# Working through an antibody interface with a DUF2642 protein

Target, a DUF2642 domain-containing protein from Bacillaceae: MVKVNPNSQPNVVFVSNVESYLYQQLMRLNGKHIAVQTTRSTLQGILTMLTPDHIVLDVSGTPFFIRNQQIVWVTQAL

Starting antibody Fv: VH: QVQLQQPGTELVKPGASVKLSCKASGYTFTSSIMHWVKQRPGQGLEWIGHIHPRTGYTNYNEKFKRMATLTVDKSSSTAYMQLSSLTSEDSAVYYCARVSYSNRRRDEYWGQGTSVTVSS VL: EIQMTQTTSSLSASLGDRVTISCRASQDIEKDLNWYQQKPDGTVKLLIYYTSRLDSGVPSRFSGSGSGTDYSLTISNLEQEDIATYFCQQDYYNPYTFGGGTKLEIK

Backbone model:
Amino acid sequence: MVKVNPNSQPNVVFVSNVESYLYQQLMRLNGKHIAVQTTRSTLQGILTMLTPDHIVLDVSGTPFFIRNQQIVWVTQAL
Amino acid sequence: QVQLQQPGTELVKPGASVKLSCKASGYTFTSSIMHWVKQRPGQGLEWIGHIHPRTGYTNYNEKFKRMATLTVDKSSSTAYMQLSSLTSEDSAVYYCARVSYSNRRRDEYWGQGTSVTVSS
Amino acid sequence: EIQMTQTTSSLSASLGDRVTISCRASQDIEKDLNWYQQKPDGTVKLLIYYTSRLDSGVPSRFSGSGSGTDYSLTISNLEQEDIATYFCQQDYYNPYTFGGGTKLEIK
């Protein structure tokens, strides 16, 4: 089920009905060190790019292309 | 040891462009984010943007998007900021700052800044 | 854009004192708050990130606290080298805005 936020965040581009709130948080974390739980593992690295269907996480110089649908949770890795 | 070398001063005419450099040493240039910050006397510090040197991916303060362009040259470990269409309000000190993370610790170093003077 | 307010622009204290510098954000910044020190020669250093975490090499007499919109930097046992201007910065949402600064002087 998708909840539509009324126009409170005009800079947000919806990439899917289900993933729009996660995408908003990821946009805030651009260039920050984050931890990402995928369906298979936890990765930590710098969030270097967001696209409509995936993110790129730089894990010690190795880019990981993580499909948005494979993300279980994210947090800033403090 | 980390060093960020910036030229001390730049003199430019109104309407011109300037390309400010920030030469990094003492760390792996592509493993850290490079930030740029403006400081005018009386207006404090303003974040301009950052660049990820490995990918070239950038993130800008909207206020500076029309006049600032961040780039890197990986082979010389140098970050650049080009400022275009300069006015007297752009006279300021411009800092580069390197931000890295390891073992859940943030580590941050600032250059000494470049003083840009825009005068007719 | 998130406004950062440091209402005290200048502060005088004696060596050995404990001083507290306040910073207020115009909205909740989820503790994503940094403190910077700028020496009179222009040198800038990060002191504290994420409200209370010390950057490498920062003396333990510096500490930070806060949540929501209200944050503070505390310097205990003030030393001569602590003469500087102190800036807060929210690191939560672009643009990552700074407070106006608090200049600390030793009397």
């Amino acid at each position: 089920m998708v909840k539509v936020n009324p126009n409170s965040q005009p800079n947000v581009v919806f990439v899917s009905n289900v993933e729009s709130y996660l995408y908003q948080q990821l946009m805030r974390l651009n260039g920050k060190h984050i931890a990402v739980q995928t369906t298979r593992s936890t990765l930590q690295g710098i969030l270097t790019m967001l696209t409509p269907d995936h993110i790129v996480l730089d894990v010690s110089g190795t880019p990981f292309f993580i499909r948005n649908q494979q993300i279980v949770w994210v947090t800033q890795a403090l | 040891q980390v060093q960020l070398q910036q030229p001390g001063t730049e003199l430019v005419k109104p309407g011109a462009s300037v390309k400010l450099s920030c030469k990094a040493s003492g760390y792996t240039f592509t493993s850290s984010i490079m930030h740029w910050v403006k400081q005018r006397p009386g207006q404090g510090l303003e974040w301009i943007g950052h660049i990820h040197p490995r990918t070239g991916y950038t993130n800008y303060n909207e206020k500076f998007k029309r006049m600032a362009t961040l780039t890197v040259d990986k082979s010389s470990s140098t970050a650049y900021m080009q400022l275009s269409s300069l006015t007297s309000e752009d006279s300021a000190v411009y800092y580069c700052a390197r931000v890295s993370y390891s073992n859940r610790r943030r580590d941050e170093y600032w250059g000494q800044g470049t003083s840009v003077t825009v005068s007719s | 854009e998130i406004q950062m307010t440091q209402t005290t622009s200048s502060l005088s204290a004696s060596l050995g004192d404990r001083v507290t510098i306040s910073c207020r954000a115009s909205q909740d910044i989820e503790k994503d708050l940094n403190w910077y020190q700028q020496k009179p020669d222009g040198t800038v250093k990060l002191l504290i990130y994420y409200t209370s975490r010390l950057d490498s090499g920062v003396p333990s007499r510096f500490s930070g606290s806060g949540s929501g919109t209200d944050y503070s930097l505390t310097i205990s046992n003030l030393e001569q080298e602590d003469i500087a201007t102190y800036f807060c910065q929210q690191d939560y949402y672009n643009p990552y805005t700074f407070g106006g600064g608090t200049k600390l002087e030793i009397k």

Numbering is sequential along each chain. All structures and changes in binding here are computed; none has been measured.

The site lies mostly on target strands. The heavy chain covers target Asn30, His33, Ile46, Thr48, Met49, Asp58 and Gly61, while the light chain meets target Lys32, Leu78 and the helix residue Arg28. Each design is compared with the best so far, called the working design.

## Design 1

Problem: What does heavy-chain R54K + light-chain R53Y + Y96W do?

Solution: Predicted affinity falls. Heavy-chain Arg54 had a salt bridge to target Asp58, light-chain Arg53 hydrogen-bonded to the backbone of target Leu78, and light-chain Tyr96 only grazed the target. Either arginine could matter, but the variant cannot be placed reliably.

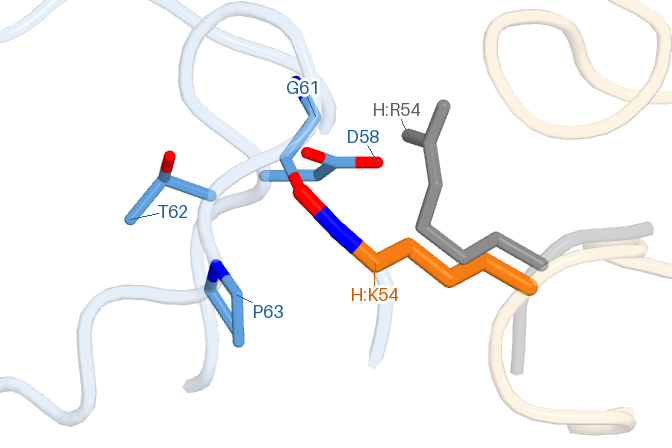
Heavy-chain R54K, old side chain gray and new orange, with target Asp58, Gly61, Thr62 and Pro63 in blue. Throughout, dashed lines are the polar contacts of just the one model drawn; the text goes by what most predictions agree on, which may be fewer bonds.

## Design 2

Problem: How does heavy-chain N103G, in CDR-H3, fare?

Solution: It scores about level and is not kept. Asn103 had no lasting contact, whereas the glycine backbone hydrogen-bonds to target His33. Heavy-chain Arg54 also gains a bond to the backbone of target Gly61. The contacts do not explain why no benefit follows.

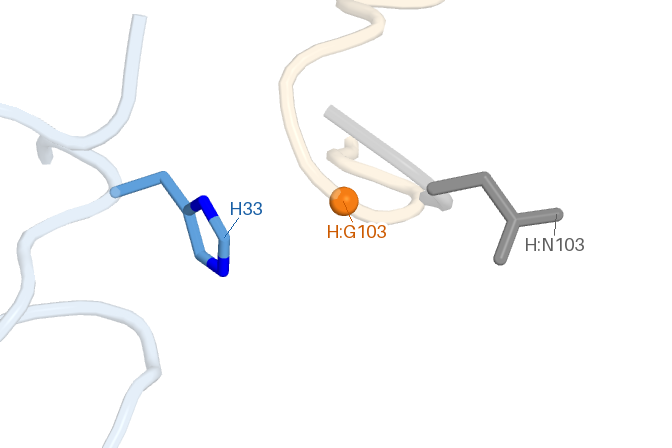
Heavy-chain N103G with target His33.

## Design 3

Problem: What follows from heavy-chain Y57Q + light-chain Y93F + Y96G?

Solution: Predicted affinity holds steady, and the working design stands. Heavy-chain Tyr57 lay against target Asn30, Thr48 and Met49; glutamine keeps Met49 and hydrogen-bonds to the Thr48 backbone. That may offset light-chain position 93 losing target Arg28 and position 96 losing its faint contacts.

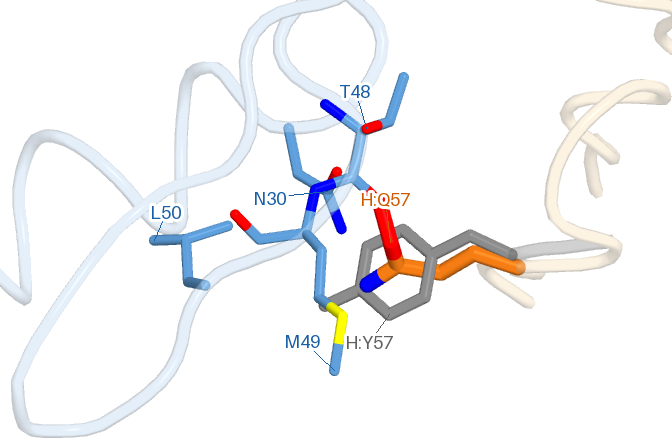
Heavy-chain Y57Q with target Asn30, Thr48, Met49 and Leu50.

## Design 4

Problem: What does light-chain Y92Q, in CDR-L3, do alone?

Solution: The design is predicted to bind more weakly. Tyr92 rested against target Arg28, and no dependable complex emerges with glutamine. Aromatic rings pair well with arginine's flat, charged end, so losing the ring is a plausible cause.

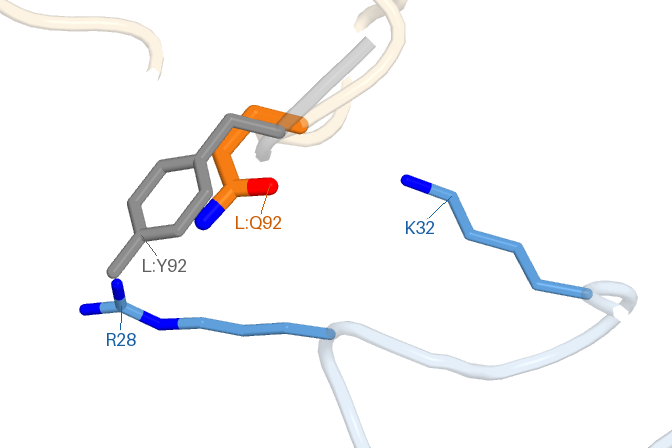
Light-chain Y92Q with target Arg28 and Lys32.

## Design 5

Problem: How does heavy-chain H50V + Y101T + R104W compare?

Solution: It scores below the working design. Heavy-chain Tyr101 leaned on target His33, while heavy-chain His50 and Arg104 made only glancing contacts. Threonine may be too short to reach His33, but the new geometry is uncertain and no swap is isolated.

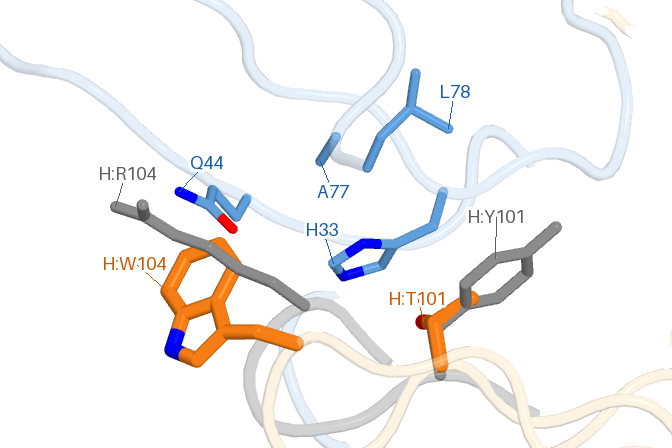
Heavy-chain Y101T + R104W laid onto the earlier pose, with target His33, Gln44, Ala77 and Leu78.

## Design 6

Problem: What comes of heavy-chain R54L + Y57F + light-chain Y92W?

Solution: Predicted affinity falls. No trustworthy placement is found, so only the chemistry can guide us. Leucine cannot form the salt bridge to target Asp58, phenylalanine drops a hydroxyl near target Thr48, and tryptophan enlarges the ring beside target Arg28. Any could contribute.

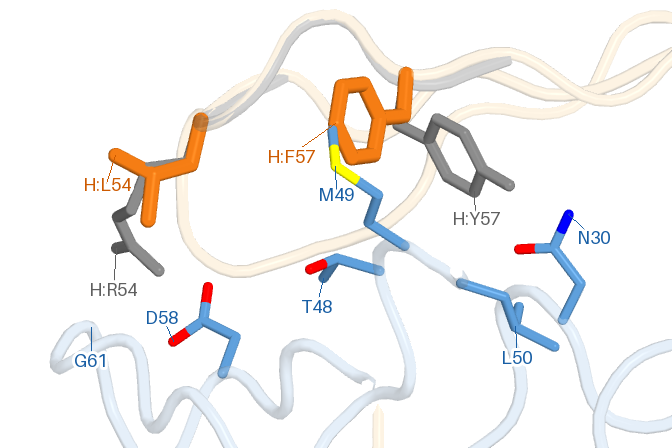
Heavy-chain Y57F + R54L on the earlier pose, with target Asn30, Thr48, Met49, Asp58 and Gly61.

## Design 7

Problem: Where does heavy-chain T58A + light-chain D32Y + Y92H land?

Solution: It scores below the working design. Heavy-chain Thr58 only brushed target Asn30. The light-chain swaps seem likelier causes, removing a charge paired with target Lys32 and shrinking the ring against target Arg28, though the new contacts are unresolved.

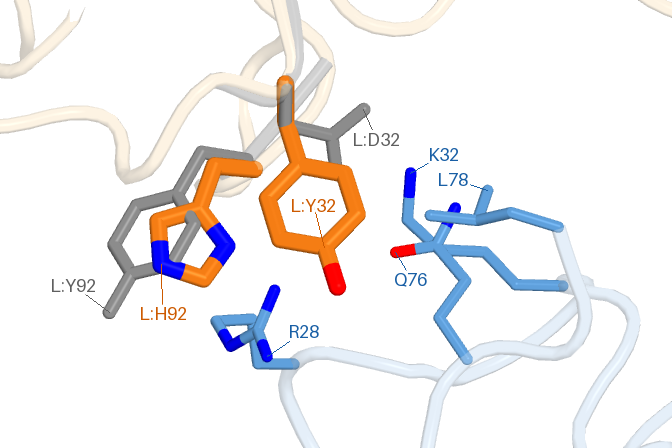
Light-chain D32Y + Y92H on the earlier pose, with target Arg28, Lys32, Gln76 and Leu78.

## Design 8

Problem: What does heavy-chain T55Y + Y101R + light-chain N94Q do?

Solution: Predicted affinity rises, and all three swaps enter the working design. In CDR-H2, Thr55 hardly reached target Thr48; tyrosine spans target Thr48, Asp58 and Pro63. In CDR-H3, Arg101 keeps the contact with target His33 and hydrogen-bonds to the backbone of target Ala77 and Leu78, a job suited to a long donor side chain.

Light-chain Gln94 just reaches target Asn30, to which heavy-chain Asn59 gains a hydrogen bond. The heavy-chain swaps look most influential, but neither is tested alone.

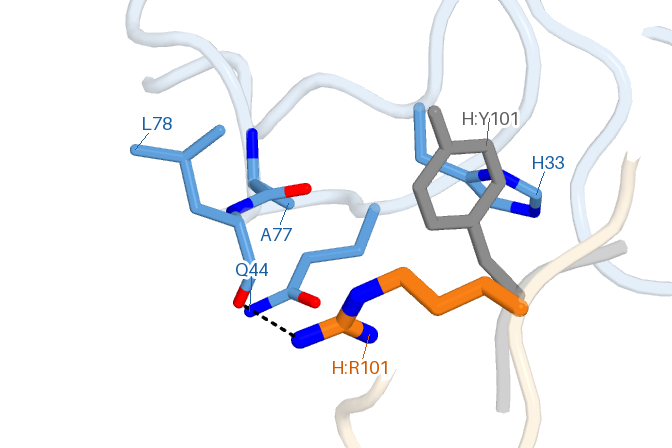
Heavy-chain Y101R with target His33, Gln44, Ala77 and Leu78.

## Design 9

Problem: How does heavy-chain I33T + Y55K + light-chain Y92Q fare?

Solution: It is predicted to bind far more weakly. Y92Q was already costly alone. Trading heavy-chain Ile33, against target Ile46, and the broad heavy-chain Tyr55 ring for polar side chains may add to the loss, though no reliable structure confirms this.

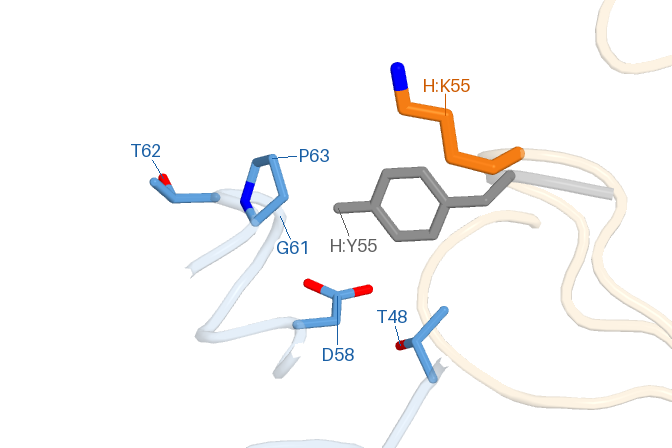
Heavy-chain Y55K on the earlier pose, with target Thr48, Asp58 and Pro63.

## Design 10

Problem: What about heavy-chain Y57L + light-chain Y92Q + Y93W?

Solution: Predicted affinity falls sharply. Both light-chain tyrosines lay against target Arg28, and heavy-chain Tyr57 covered target Thr48 and Met49. Disturbing two patches at once may explain the drop, but the variant's position is uncertain.

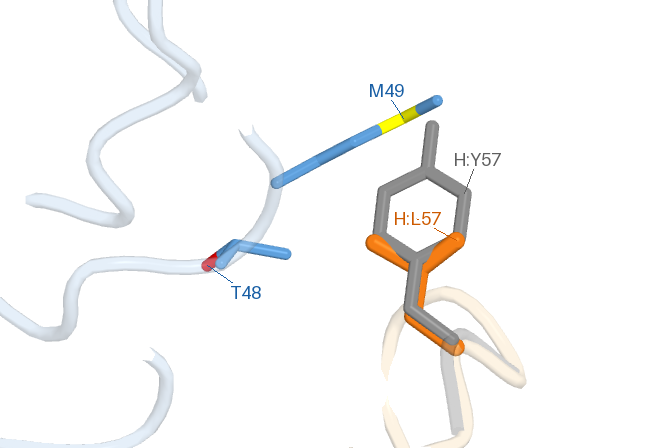
Heavy-chain Y57L on the earlier pose, with target Thr48 and Met49.

## Design 11

Problem: How does heavy-chain H50N + R54Y + light-chain Y96H compare?

Solution: It scores far below the working design, with no credible complex. Heavy-chain His50 and light-chain Tyr96 were marginal contacts, so suspicion falls on the lost salt bridge to target Asp58. Lysine, leucine and tyrosine at heavy-chain 54 all accompany losses, suggesting that arginine's shape matters as well as its charge, although none is tested alone.

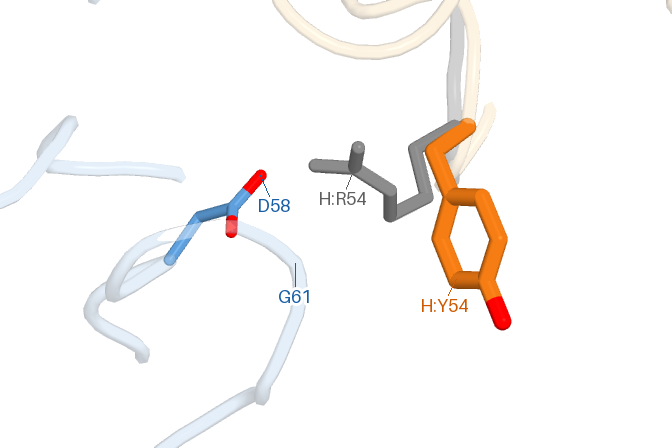
Heavy-chain R54Y on the earlier pose, with target Asp58 and Gly61.

## Design 12

Problem: What does light-chain D91V, in CDR-L3, do?

Solution: Predicted affinity is about unchanged, and Asp91 stays. Valine gives up the salt bridge to target Lys32 but keeps the backbone hydrogen bond to it. The bridge may be dispensable because light-chain Asp32 also pairs with that lysine.

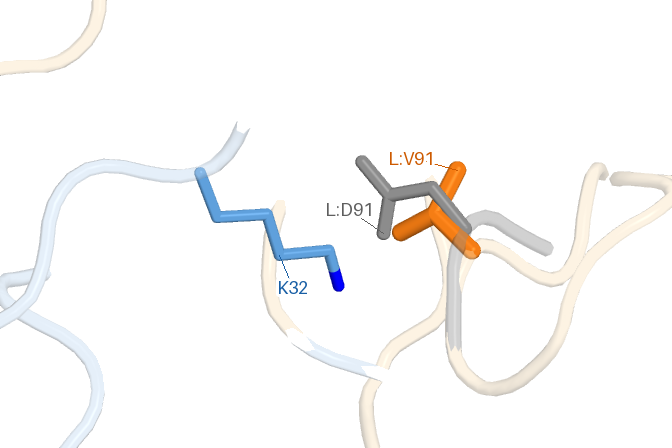
Light-chain D91V with target Lys32.

## Design 13

Problem: How does light-chain Y93F fare by itself?

Solution: It scores about even with the working design and is not adopted. Phenylalanine sits against target Arg28 as tyrosine did, so the hydroxyl appears to contribute little.

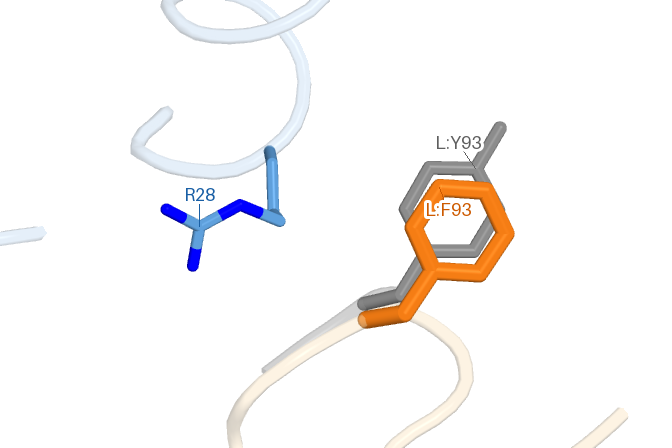
Light-chain Y93F with target Arg28.

## Design 14

Problem: What follows from heavy-chain Y55I + N59Q + light-chain Y96E?

Solution: The design is predicted to bind much more weakly. Isoleucine probably cannot cover target Thr48, Asp58 and Pro63 as tyrosine did, and lengthening heavy-chain Asn59 may spoil its bond to target Asn30. Light-chain Tyr96 made little contact. Without a dependable structure, the cause stays open.

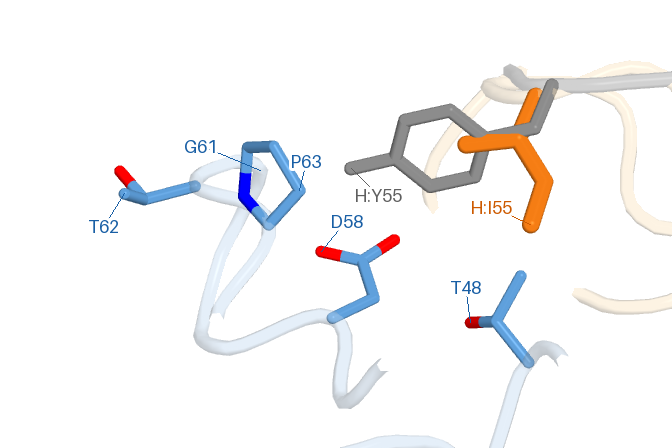
Heavy-chain Y55I on the earlier pose, with target Thr48, Asp58 and Pro63.

## Design 15

Problem: What does heavy-chain H52F, in CDR-H2, do?

Solution: The design is predicted to bind more tightly, and the swap is kept. His52 touched target Thr48 and hydrogen-bonded to target Asp58. Phenylalanine rests on target Gly31 and Thr48, while heavy-chain Tyr55 takes over bonding to Asp58. A larger nonpolar ring may suit this spot when a neighbour satisfies the acid.

The gain comes despite apparent costs. Heavy-chain Ile33 leaves target Ile46. Heavy-chain Arg101 loses target His33 and its bond to target Ala77, and moves against the like-charged target Lys32.

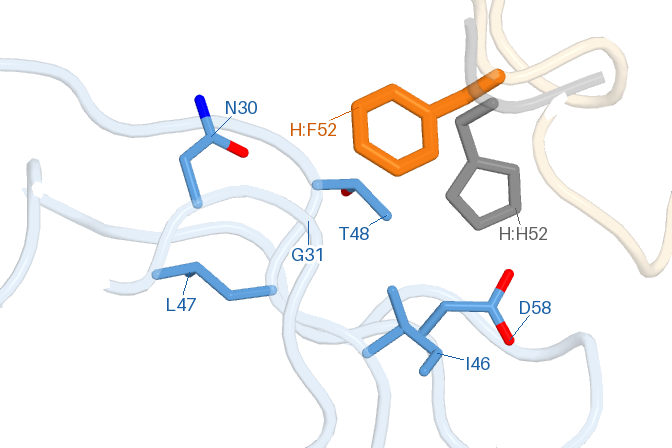
Heavy-chain H52F with target Gly31, Ile46, Thr48 and Asp58.

## Design 16

Problem: How does heavy-chain R104N, in CDR-H3, compare?

Solution: Predicted affinity hardly moves, and Arg104 remains. Arginine lay against target Leu78, whereas the shorter asparagine only skims target Ala77 and Leu78. That packing seems to be worth little.

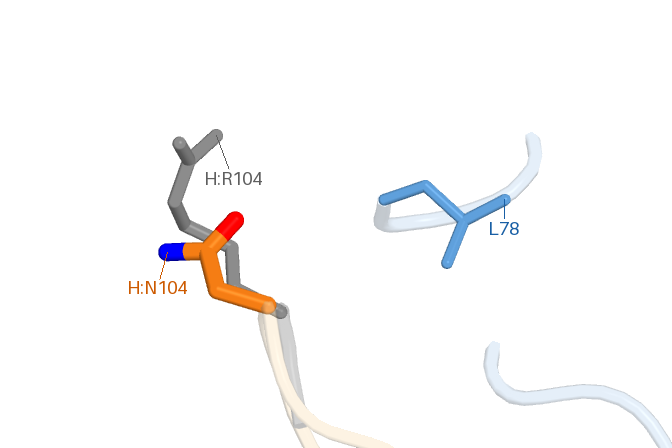
Heavy-chain R104N with target Leu78.

## Design 17

Problem: What comes of heavy-chain I33M + S102R + light-chain D32E?

Solution: It scores above the working design and replaces it. In CDR-L1, Asp32 paired only with target Lys32; glutamate, one carbon longer, bridges target Arg28 too. Heavy-chain Met33 touches target Gly31 as isoleucine did, and heavy-chain position 102 goes from faint contact to nothing steady.

Elsewhere, heavy-chain Phe52 shifts from target Gly31 to Ile46 and Asp58, heavy-chain Tyr57 gains target Val56, and heavy-chain Arg101 leaves target Lys32. Better charge pairing is a plausible explanation, but no single swap can take the credit.

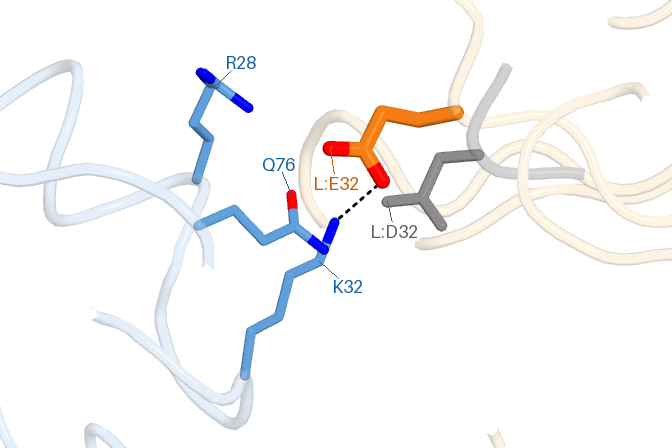
Light-chain D32E with target Arg28, Lys32 and Gln76.

## Design 18

Problem: What does heavy-chain F52D + light-chain Y92T + Y96S do?

Solution: Predicted affinity falls steeply, and the swaps are dropped. Aspartate replaces a ring lying on target Ile46, Thr48 and Asp58, and could repel that acid. Threonine removes a ring from target Arg28, while serine replaces a marginal contact. The variant has no reliable placement to test these ideas.

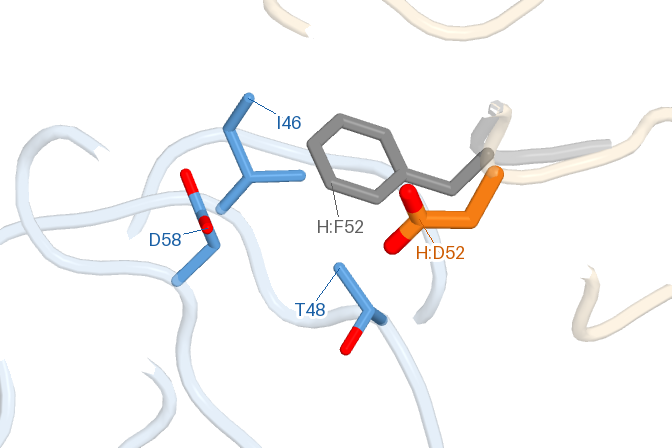
Heavy-chain F52D on the earlier pose, with target Ile46, Thr48 and Asp58.

## What this target wants

The best overall is design 17: VH: QVQLQQPGTELVKPGASVKLSCKASGYTFTSSMMHWVKQRPGQGLEWIGHIFPRYGYTNYNEKFKRMATLTVDKSSSTAYMQLSSLTSEDSAVYYCARVSRRNRRRDEYWGQGTSVTVSS VL: EIQMTQTTSSLSASLGDRVTISCRASQDIEKELNWYQQKPDGTVKLLIYYTSRLDSGVPSRFSGSGSGTDYSLTISNLEQEDIATYFCQQDYYQPYTFGGGTKLEIK

It carries heavy-chain I33M + H52F + T55Y + Y101R + S102R and light-chain D32E + N94Q. It scores far above the start, and its interface is modelled with moderate confidence.

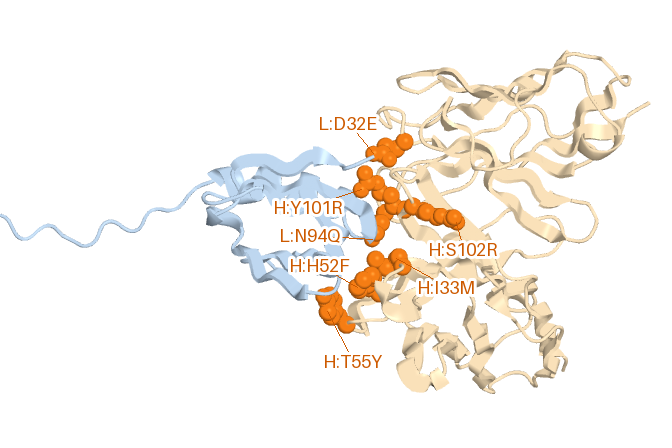
The final complex, target pale blue and binder pale orange, with side chains that differ from the start as orange spheres.

On the heavy chain, the predictions favor aromatic cover around target Thr48: Phe52, which has single-swap support, alongside Tyr55 and Tyr57, though glutamine at 57 is tolerated in one combination. They also favor heavy-chain Arg54 paired with target Asp58, heavy-chain Asn59 bonded to target Asn30, and heavy-chain Arg101 reaching the backbone of target Ala77.

On the light chain, they favor Glu32 bridging target Arg28 and Lys32, with Tyr92 and either tyrosine or phenylalanine at 93 against that arginine. The charges of light-chain Asp91 and heavy-chain Arg104 appear optional.

The clearest thing to avoid is replacing light-chain Tyr92, since every design that does so loses predicted affinity. Combined swaps also argue against replacing heavy-chain Arg54, removing the ring at heavy-chain 55, or putting an acid at heavy-chain 52.